A tryptophan on a loop is the landmark of this site, set beside a stretch of helical surface rich in alanine, glycine, valine and leucine. The target was a TetR family transcriptional regulator from Pseudonocardia, possibly just one domain of it, and the binder was an 88-residue minibinder. Every structure and every statement about binding here came from computational prediction, and none from an experiment.

Target sequence: MARKRGERVRAILATAADLLGERGYAGVNLEDVAERLDVTKGSLYYYFASKDELVTAAIEALGAEWTDRLEALPAHGPPTERLRALLREHIRIAVREHPAALRLFLVPDEWPEPQRDRIKALRHRHDAVFRAVVEEGARTGEFAVVAVDPTLQVLHAGMSQAPLWVRTDREIEQLTETLLKLVAATA

Starting binder: SSSLAEVLEDMKDELIDAGDELDDDDEADEDEIQVKLFAYMVKEIIANADDDDDDDDDDDDEEAIVEELQKLQRIIKKNLRENARSSR

Backbone model:
């Protein structure tokens, strides 16, 4: 049935995303995915023609889910408060829910060439959520931004490293406030 | 890109040196976190610089990245000085 098939595909993708984050692309094999799900390797190929297709689909599904949750945050109020909410939630998801998956955006060189461009496109799609707020804050003068693209690059770098060392809610708030100082109207 | 990497590594090393002079074993946790953040950000930015497509604007983007990180470096240095004076 379509509902059971959709649930099966999501379970396969979630398991693949966990293994990818733990071991990187080169460290994943389909046997481990099959073992964790108690299925045969052959039944994974029924859903995905190759490891590359499975891995890319997992990252795309996770990225879409992640972006949907950020977009569901309130879109009203001052740009500073909207950016704080985005930074906090992005860091919290990376640290609490998907610590291993964020590494996939940090180390694009581990990906095969065809999939590398798709991963870069996923990062660009994620950046657009933050871009809208940073552009508005720059337009209104609430943020002191030299250039939007470099600012987003620096903010993303700060958030992407969080799973390596951030553990507590206090550290999440500290990182959030430190990154907000980057765009603050004081030089 | 070695010019960008050299500038960013120098900024990182300067902060590490400033933190080492101040952290004898007391109030180092928040200062250490900010220095680690900066060091990790430098590493990430340098690693990603080689992956971008060549555009006509690459030199302008690098200068802006340096300026944004200089702002953060100054904030962290100020915090390190203030904590050193408080913890004597």
């Amino acid at each position: 049935m379509a509902r059971k098939r959709g649930e099966r595909v999501r379970a396969i993708l979630a398991t693949a995303a966990d293994l990818l984050g733990e071991r990187g692309y080169a460290g994943v094999n389909l046997e481990d995915v099959a073992e964790r799900l108690d299925v045969t390797k052959g039944s994974l190929y029924y859903y995905f023609a190759s490891k590359d297709e499975l891995v890319t689909a997992a990252i795309e599904a996770l990225g879409a889910e992640w972006t949907d949750r950020l977009e569901a945050l309130p879109a009203h109020g001052p740009p500073t408060e909207r950016l704080r909410a985005l930074l906090r939630e992005h860091i919290r998801i990376a640290v609490r829910e998907h610590p291993a998956a964020l590494r996939l955006f940090l180390v694009p060189d581990e990906w095969p060439e065809p999939q590398r461009d798709r991963i870069k496109a996923l990062r660009h799609r994620h950046d657009a959520v933050f871009r809208a707020v940073v552009e508005e804050g720059a337009r209104t003068g609430e943020f002191a931004v030299v250039a939007v693209d470099p600012t987003l690059q620096v903010l993303h770098a700060g958030m992407s490293q969080a799973p390596l060392w951030v553990r507590t809610d206090r550290e999440i708030e500290q990182l959030t406030e430190t990154l907000l100082k980057l765009v603050a109207a004081t030089a | 890109s070695s010019s960008l990497a050299e500038v960013l590594e120098d900024m990182k090393d300067e902060l590490i040196d400033a933190g080492d002079e101040l952290d004898d074993d007391d109030e180092a946790d928040e200062d250490e976190i900010q220095v680690k953040l900066f060091a990790y950000m430098v590493k990430e930015i340098i690693a990603n610089a080689d992956d971008d497509d060549d555009d006509d604007d690459d030199d302008d983007d690098e200068e802006a990245i340096v300026e944004e990180l200089q702002k953060l470096q100054r904030i962290i240095k100020k915090n390190l000085r203030e904590n050193a004076r408080s913890s004597r």

In the starting model, the binder's second helix laid I33, L37 and Y40 against that tryptophan, W165, while M41 and I45 covered target V154 and A157. Its third helix ran past target P150 and V146, with E68 and K71 making hydrogen bonds. Each round was built on the best design so far, the reference, and compared with it.

The first round swapped Q34->A in the binder's second helix, and the ranking stayed about level. The glutamine had only grazed target T178, and the alanine made no lasting contact, so there seemed to be little to lose in this setting. The starting design remained the reference.

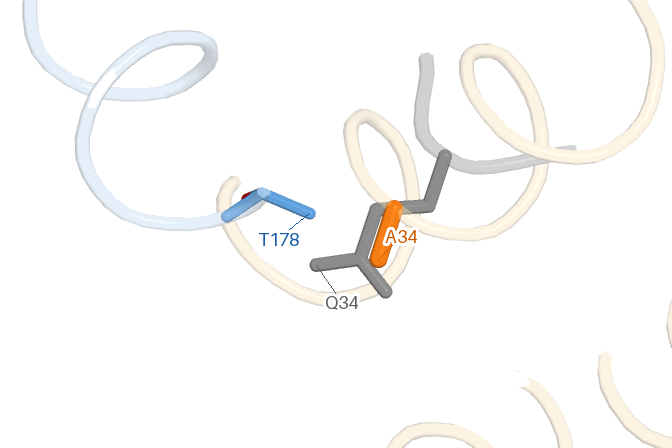
The Q34->A swap beside target T178, with the old side chain in gray, the new one in orange and target residues in blue. In every panel, a dashed line is a polar contact in that particular model; only those that persist from model to model count as bonds in the text.

Round two tried D61->F in the third helix, which was predicted to be tolerated, with no real gain. The aspartate had just brushed target P150, whereas the phenylalanine lay against D149, P150 and Q153, and binder I65 also reached Q153. An aromatic ring is a natural partner for proline, but the added contact did not lift the design, and the swap was set aside.

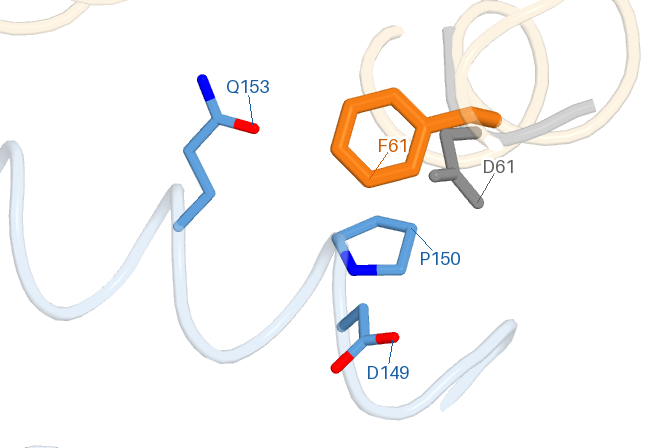
The D61->F swap with target D149, P150 and Q153.

In round three, D29->S, in the loop leading into the second helix, ranked better. Neither side chain held a contact with the target, but the backbone of the neighbouring binder residue A28 gained a hydrogen bond to target R170. The effect was probably indirect: a small, neutral serine in this very acidic stretch may have let the loop settle differently. This design became the reference.

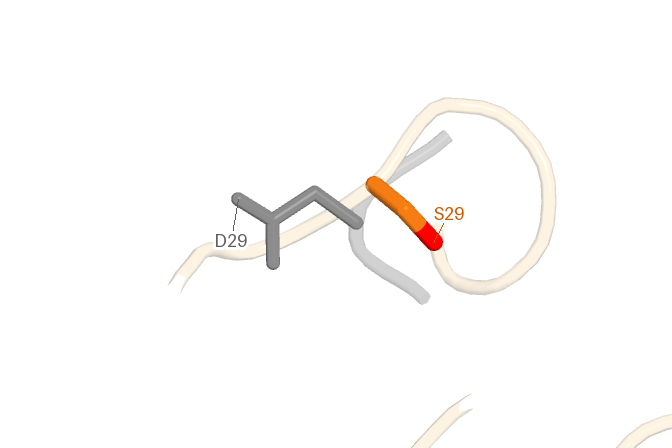
The D29->S swap, with the old binder laid onto the new pose and no target residue near enough to be drawn.

Round four combined M41->Q with D53->N and ranked far worse. The model could no longer place the binder reliably, so there were no new contacts to read. M41 had sat on a nonpolar patch formed by target V154, G158 and L179, while D53, in the acidic loop between the second and third helices, had only skimmed target K120. Burying a polar amide on that patch was the likelier problem, although the two swaps were never separated. Both were dropped.

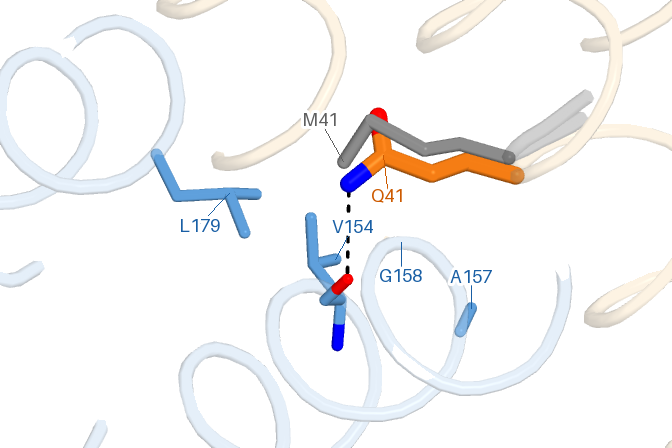
The M41->Q swap with target V154, A157, G158 and L179.

D53->I and D54->I, made together in round five, were far inferior by the score. D53 had been in slight contact with target K120, and D54 with nothing steady. Afterwards both isoleucines lightly touched target D149, I53 also brushed Q153, and the whole binder had shifted. In its third helix, E68 gained contact with target P150, and I75 and I76 with L182. At the same time, A28 lost its bond to R170, I33 left Q174 and I45 left A157. The new position apparently cost more around the second helix than it returned along the third, and the pair was discarded.

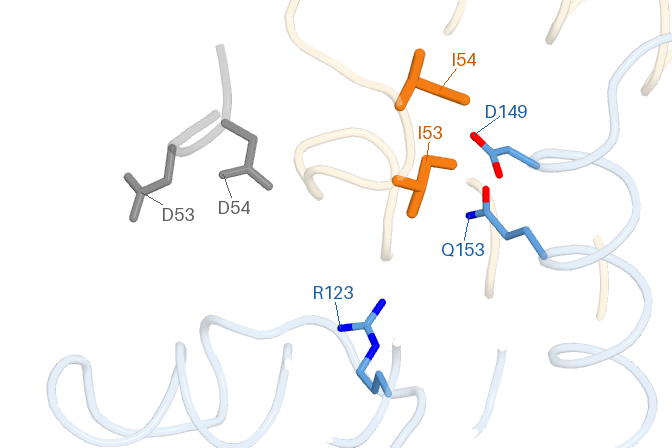
The D53->I and D54->I swaps with target R123, D149 and Q153, the old binder laid onto the new pose.

Round six made E30->Q, at the start of the second helix, and the design ranked worse. The glutamate had rested against target Q174, and the glutamine formed a hydrogen bond to it, but the link from the A28 backbone to R170 disappeared. That loss may have outweighed the new bond in this particular design. E30 stayed.

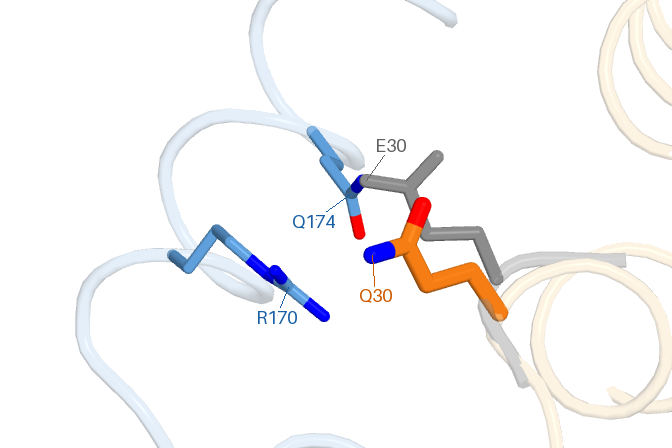
The E30->Q swap with target R170 and Q174, the old binder laid onto the new pose.

Round seven returned to Q34->A, now alongside S29, and it was predicted to be severely damaging. In this reference Q34 sat properly against target T178, and with alanine there the binder had no dependable placement. The design may have come to lean on that contact, though so modest a contact hardly explained so large a fall. The swap was not kept.

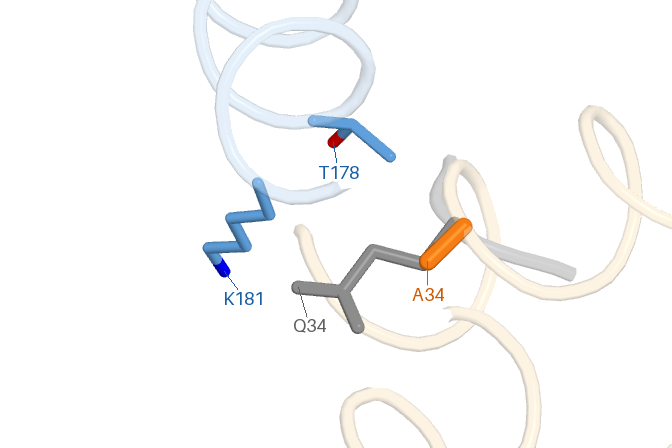
The Q34->A swap with target T178 and K181.

The swap in round eight was L37->A, in the middle of the second helix, and it was superior by the score. The leucine had reached target G158, W165, L175, T178 and L179, while the alanine touched only W165. The contacts alone did not account for the improvement. One possibility was that leucine was slightly too bulky for the space, and that alanine, which also favors helix, let the surfaces meet with less strain. The A37 design took over as the reference.

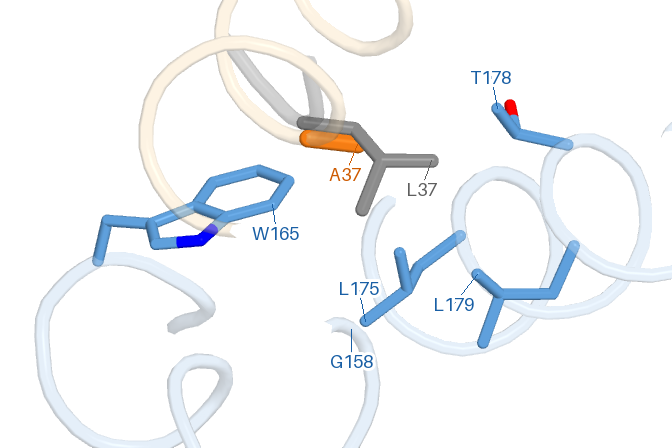
The L37->A swap with target G158, W165, L175, T178 and L179.

Round nine brought Q34->A and D61->F together, and the pair was predicted to be advantageous. The contact between position 34 and target T178 dwindled to a light touch. At position 61, where aspartate had met only P150, phenylalanine again spread across target D149, P150 and Q153. Binder M41, meanwhile, lost contact with A157. The broader aromatic contact was a plausible source of the gain, but neither swap had helped alone earlier, and neither was tried alone with A37, so the credit belonged to the pair. Both were carried into the new reference.

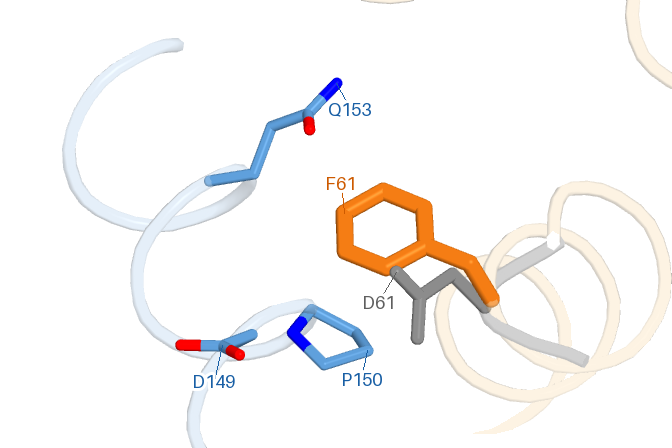
The D61->F swap with target D149, P150 and Q153.

E30->Q came back in round ten and this time left the ranking essentially unchanged. The glutamine kept the glutamate's contact with target Q174 and added hydrogen bonds to the Q174 backbone and to T178. The binder's A28 backbone also bonded to Q174, while K71 lost its side-on contact with target L182. As in round six, extra hydrogen bonding at position 30 bought no improvement, perhaps because exposed polar groups are served about as well by water. The reference stood.

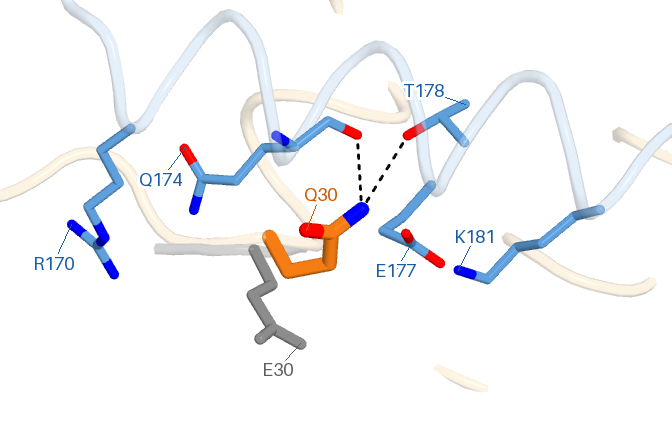
The E30->Q swap with target R170, Q174, E177, T178 and K181.

Round eleven trimmed the loop with A28->G, a swap predicted to be neutral. The hydrogen bond to target R170 was present before and after. Since it came from the backbone, glycine could supply it as well as alanine, and the methyl group seemed dispensable. With nothing gained, A28 was retained.

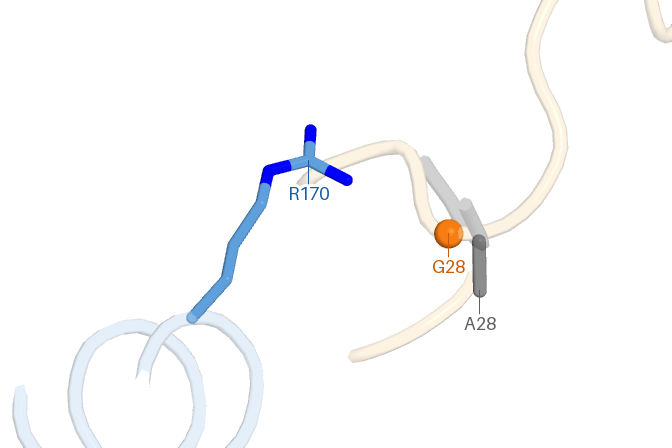
The A28->G swap with target R170.

With I45->L in round twelve, the design ranked neither better nor worse. The leucine covered target V154 and A157, as the isoleucine had, and extended to Q153. Binder D51 also ceased to sit near the like-charged target D109, with no evident benefit. This spot on the second helix appeared to accept either shape of aliphatic side chain, and the reference kept I45.

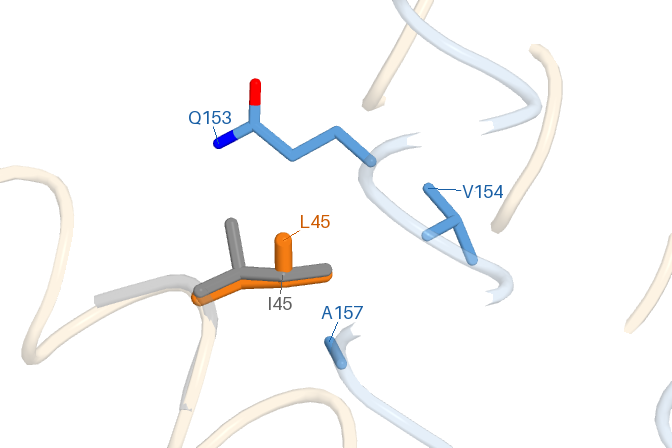
The I45->L swap with target Q153, V154 and A157.

Round thirteen put I76->D into the third helix and was heavily damaging by prediction. The isoleucine had made only glancing contact with target T178, yet the aspartate variant could not be docked with any certainty. So faint a contact was unlikely to be the whole explanation. I76 may have supported the packing of the binder's own helices, a job for which a charged residue with little liking for helix is poorly suited. The swap was rejected.

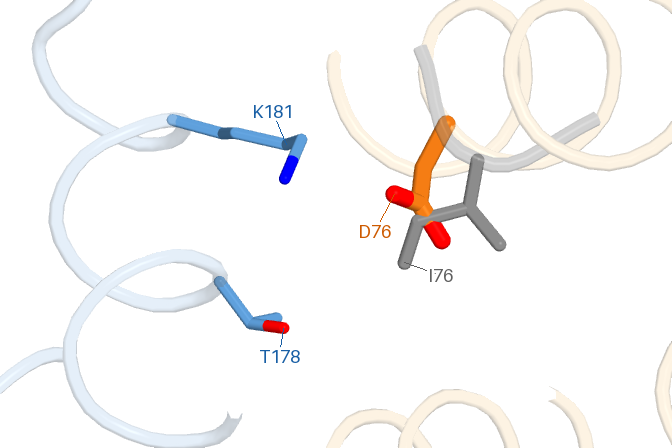
The I76->D swap with target T178 and K181, the variant laid onto the earlier design's pose.

In round fourteen, E44->D in the second helix scored on a par with the reference. The glutamate had formed a salt bridge with target R103, lain against A157 and Q161, and hydrogen-bonded to Q161. The shorter aspartate gave up the salt bridge and kept the rest, which suggested that the bridge contributed little. It was not adopted.

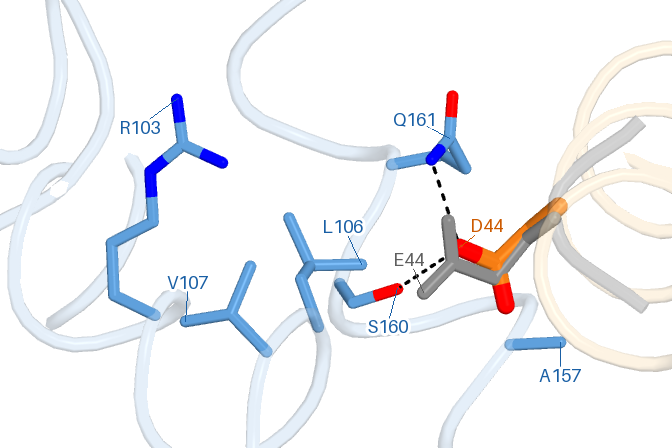
The E44->D swap with target R103, A157, Q161 and their neighbours.

Round fifteen changed the same position with E44->Q, and this too was predicted to be tolerated. Glutamine had the length of glutamate without the charge, and it likewise lost R103 while holding A157 and the hydrogen bond to Q161. Elsewhere, binder K71 eased away from the side of L182. All three residues tried here shared the bond to Q161, which may have mattered more than charge, although no variant removed it. E44 remained.

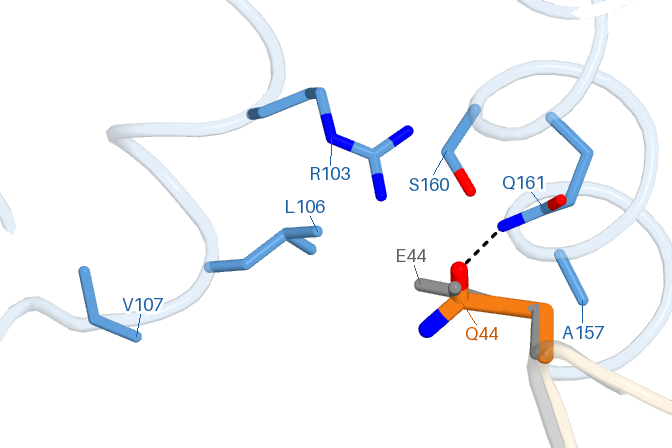
The E44->Q swap with target R103, A157, Q161 and their neighbours.

D53->F, in round sixteen, made no appreciable difference to the ranking. In this reference the aspartate had no persistent partner on the target. The phenylalanine leaned on target Q153, and binder D52 gained a hydrogen bond to the same residue. A hydrophobic residue at 53 was therefore acceptable here, so the fall in round five may have owed more to position 54, the pairing or the earlier background. The reference was unchanged.

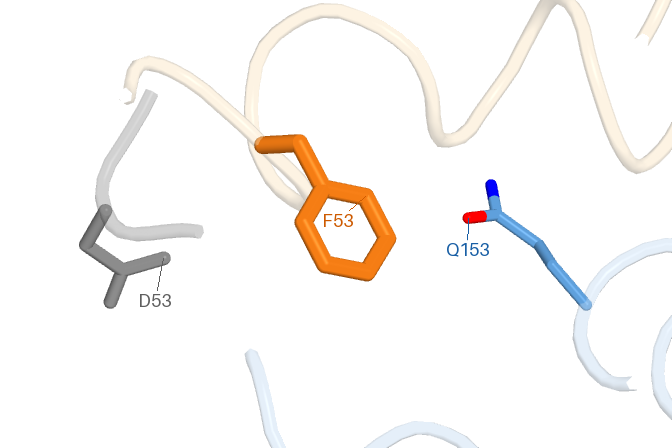
The D53->F swap with target Q153, the old binder laid onto the new pose.

Round seventeen paired M41->I with I65->T, and the result was neither superior nor inferior by the score. Isoleucine at 41 stayed on target V154 and G158, exchanging L179 for A157. In the third helix, I65 had covered target P150, Q153 and V154, and threonine replaced that packing with a hydrogen bond to Q153. Binder D51 again moved off D109. The result fitted the idea that position 41 needed a nonpolar side chain more than methionine itself, though the two swaps could have offset each other. Neither was carried forward.

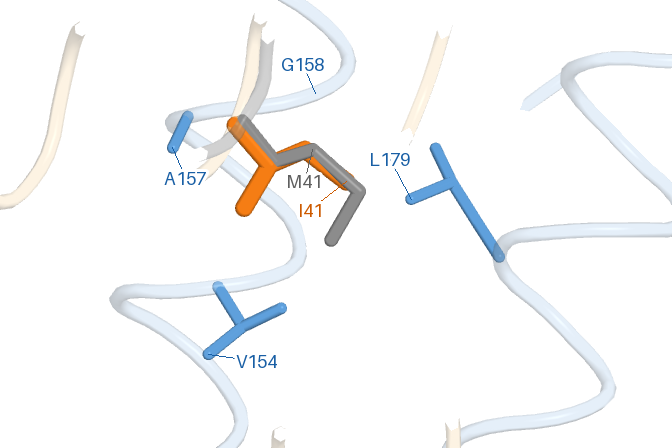
The M41->I swap with target V154, A157, G158 and L179.

The best design overall was the one from round nine, carrying D29->S, Q34->A, L37->A and D61->F. It ranked far better than the start, and its interface was predicted with confidence.

Final binder: SSSLAEVLEDMKDELIDAGDELDDDDEASEDEIAVKAFAYMVKEIIANADDDDDDDDDDDFEEAIVEELQKLQRIIKKNLRENARSSR

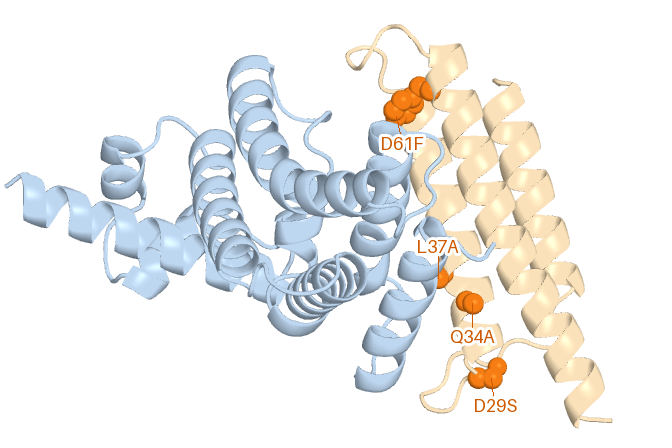
The whole final complex, with the target in pale blue, the binder in pale orange and the side chains that differ from the start as orange spheres.

The predictions favored a binder that laid one helix along target W165 and the nonpolar patch at V154, A157 and G158. Binder I33, K36, A37 and Y40 surrounded the tryptophan, with alanine preferred to leucine at 37. Positions 41 and 45 suited medium-sized nonpolar side chains, and position 44 a polar one able to bond to target Q161, whether charged or not. In the preceding loop, serine was favored over aspartate at 29, with the backbone of residue 28 reaching target R170.

On the other helix, the favored design set an aromatic ring at 61 over target P150, a gain seen only together with A34 and after A37 was in place. I65, L69, L72 and I75 supplied nonpolar contact from target P150 to L182. E68 bonded to target T151 and the V146 backbone, and K71 to the backbone of A144 and L182, though these two were never varied.

The predictions argued against aspartate at 76, against isoleucines at both 53 and 54, and probably against a polar residue at 41. Alanine at 34 was risky while leucine remained at 37, and glutamine at 30 was at best neutral. Extra contacts were no guarantee of a better rank, and the same swap could fare very differently once its neighbours had changed.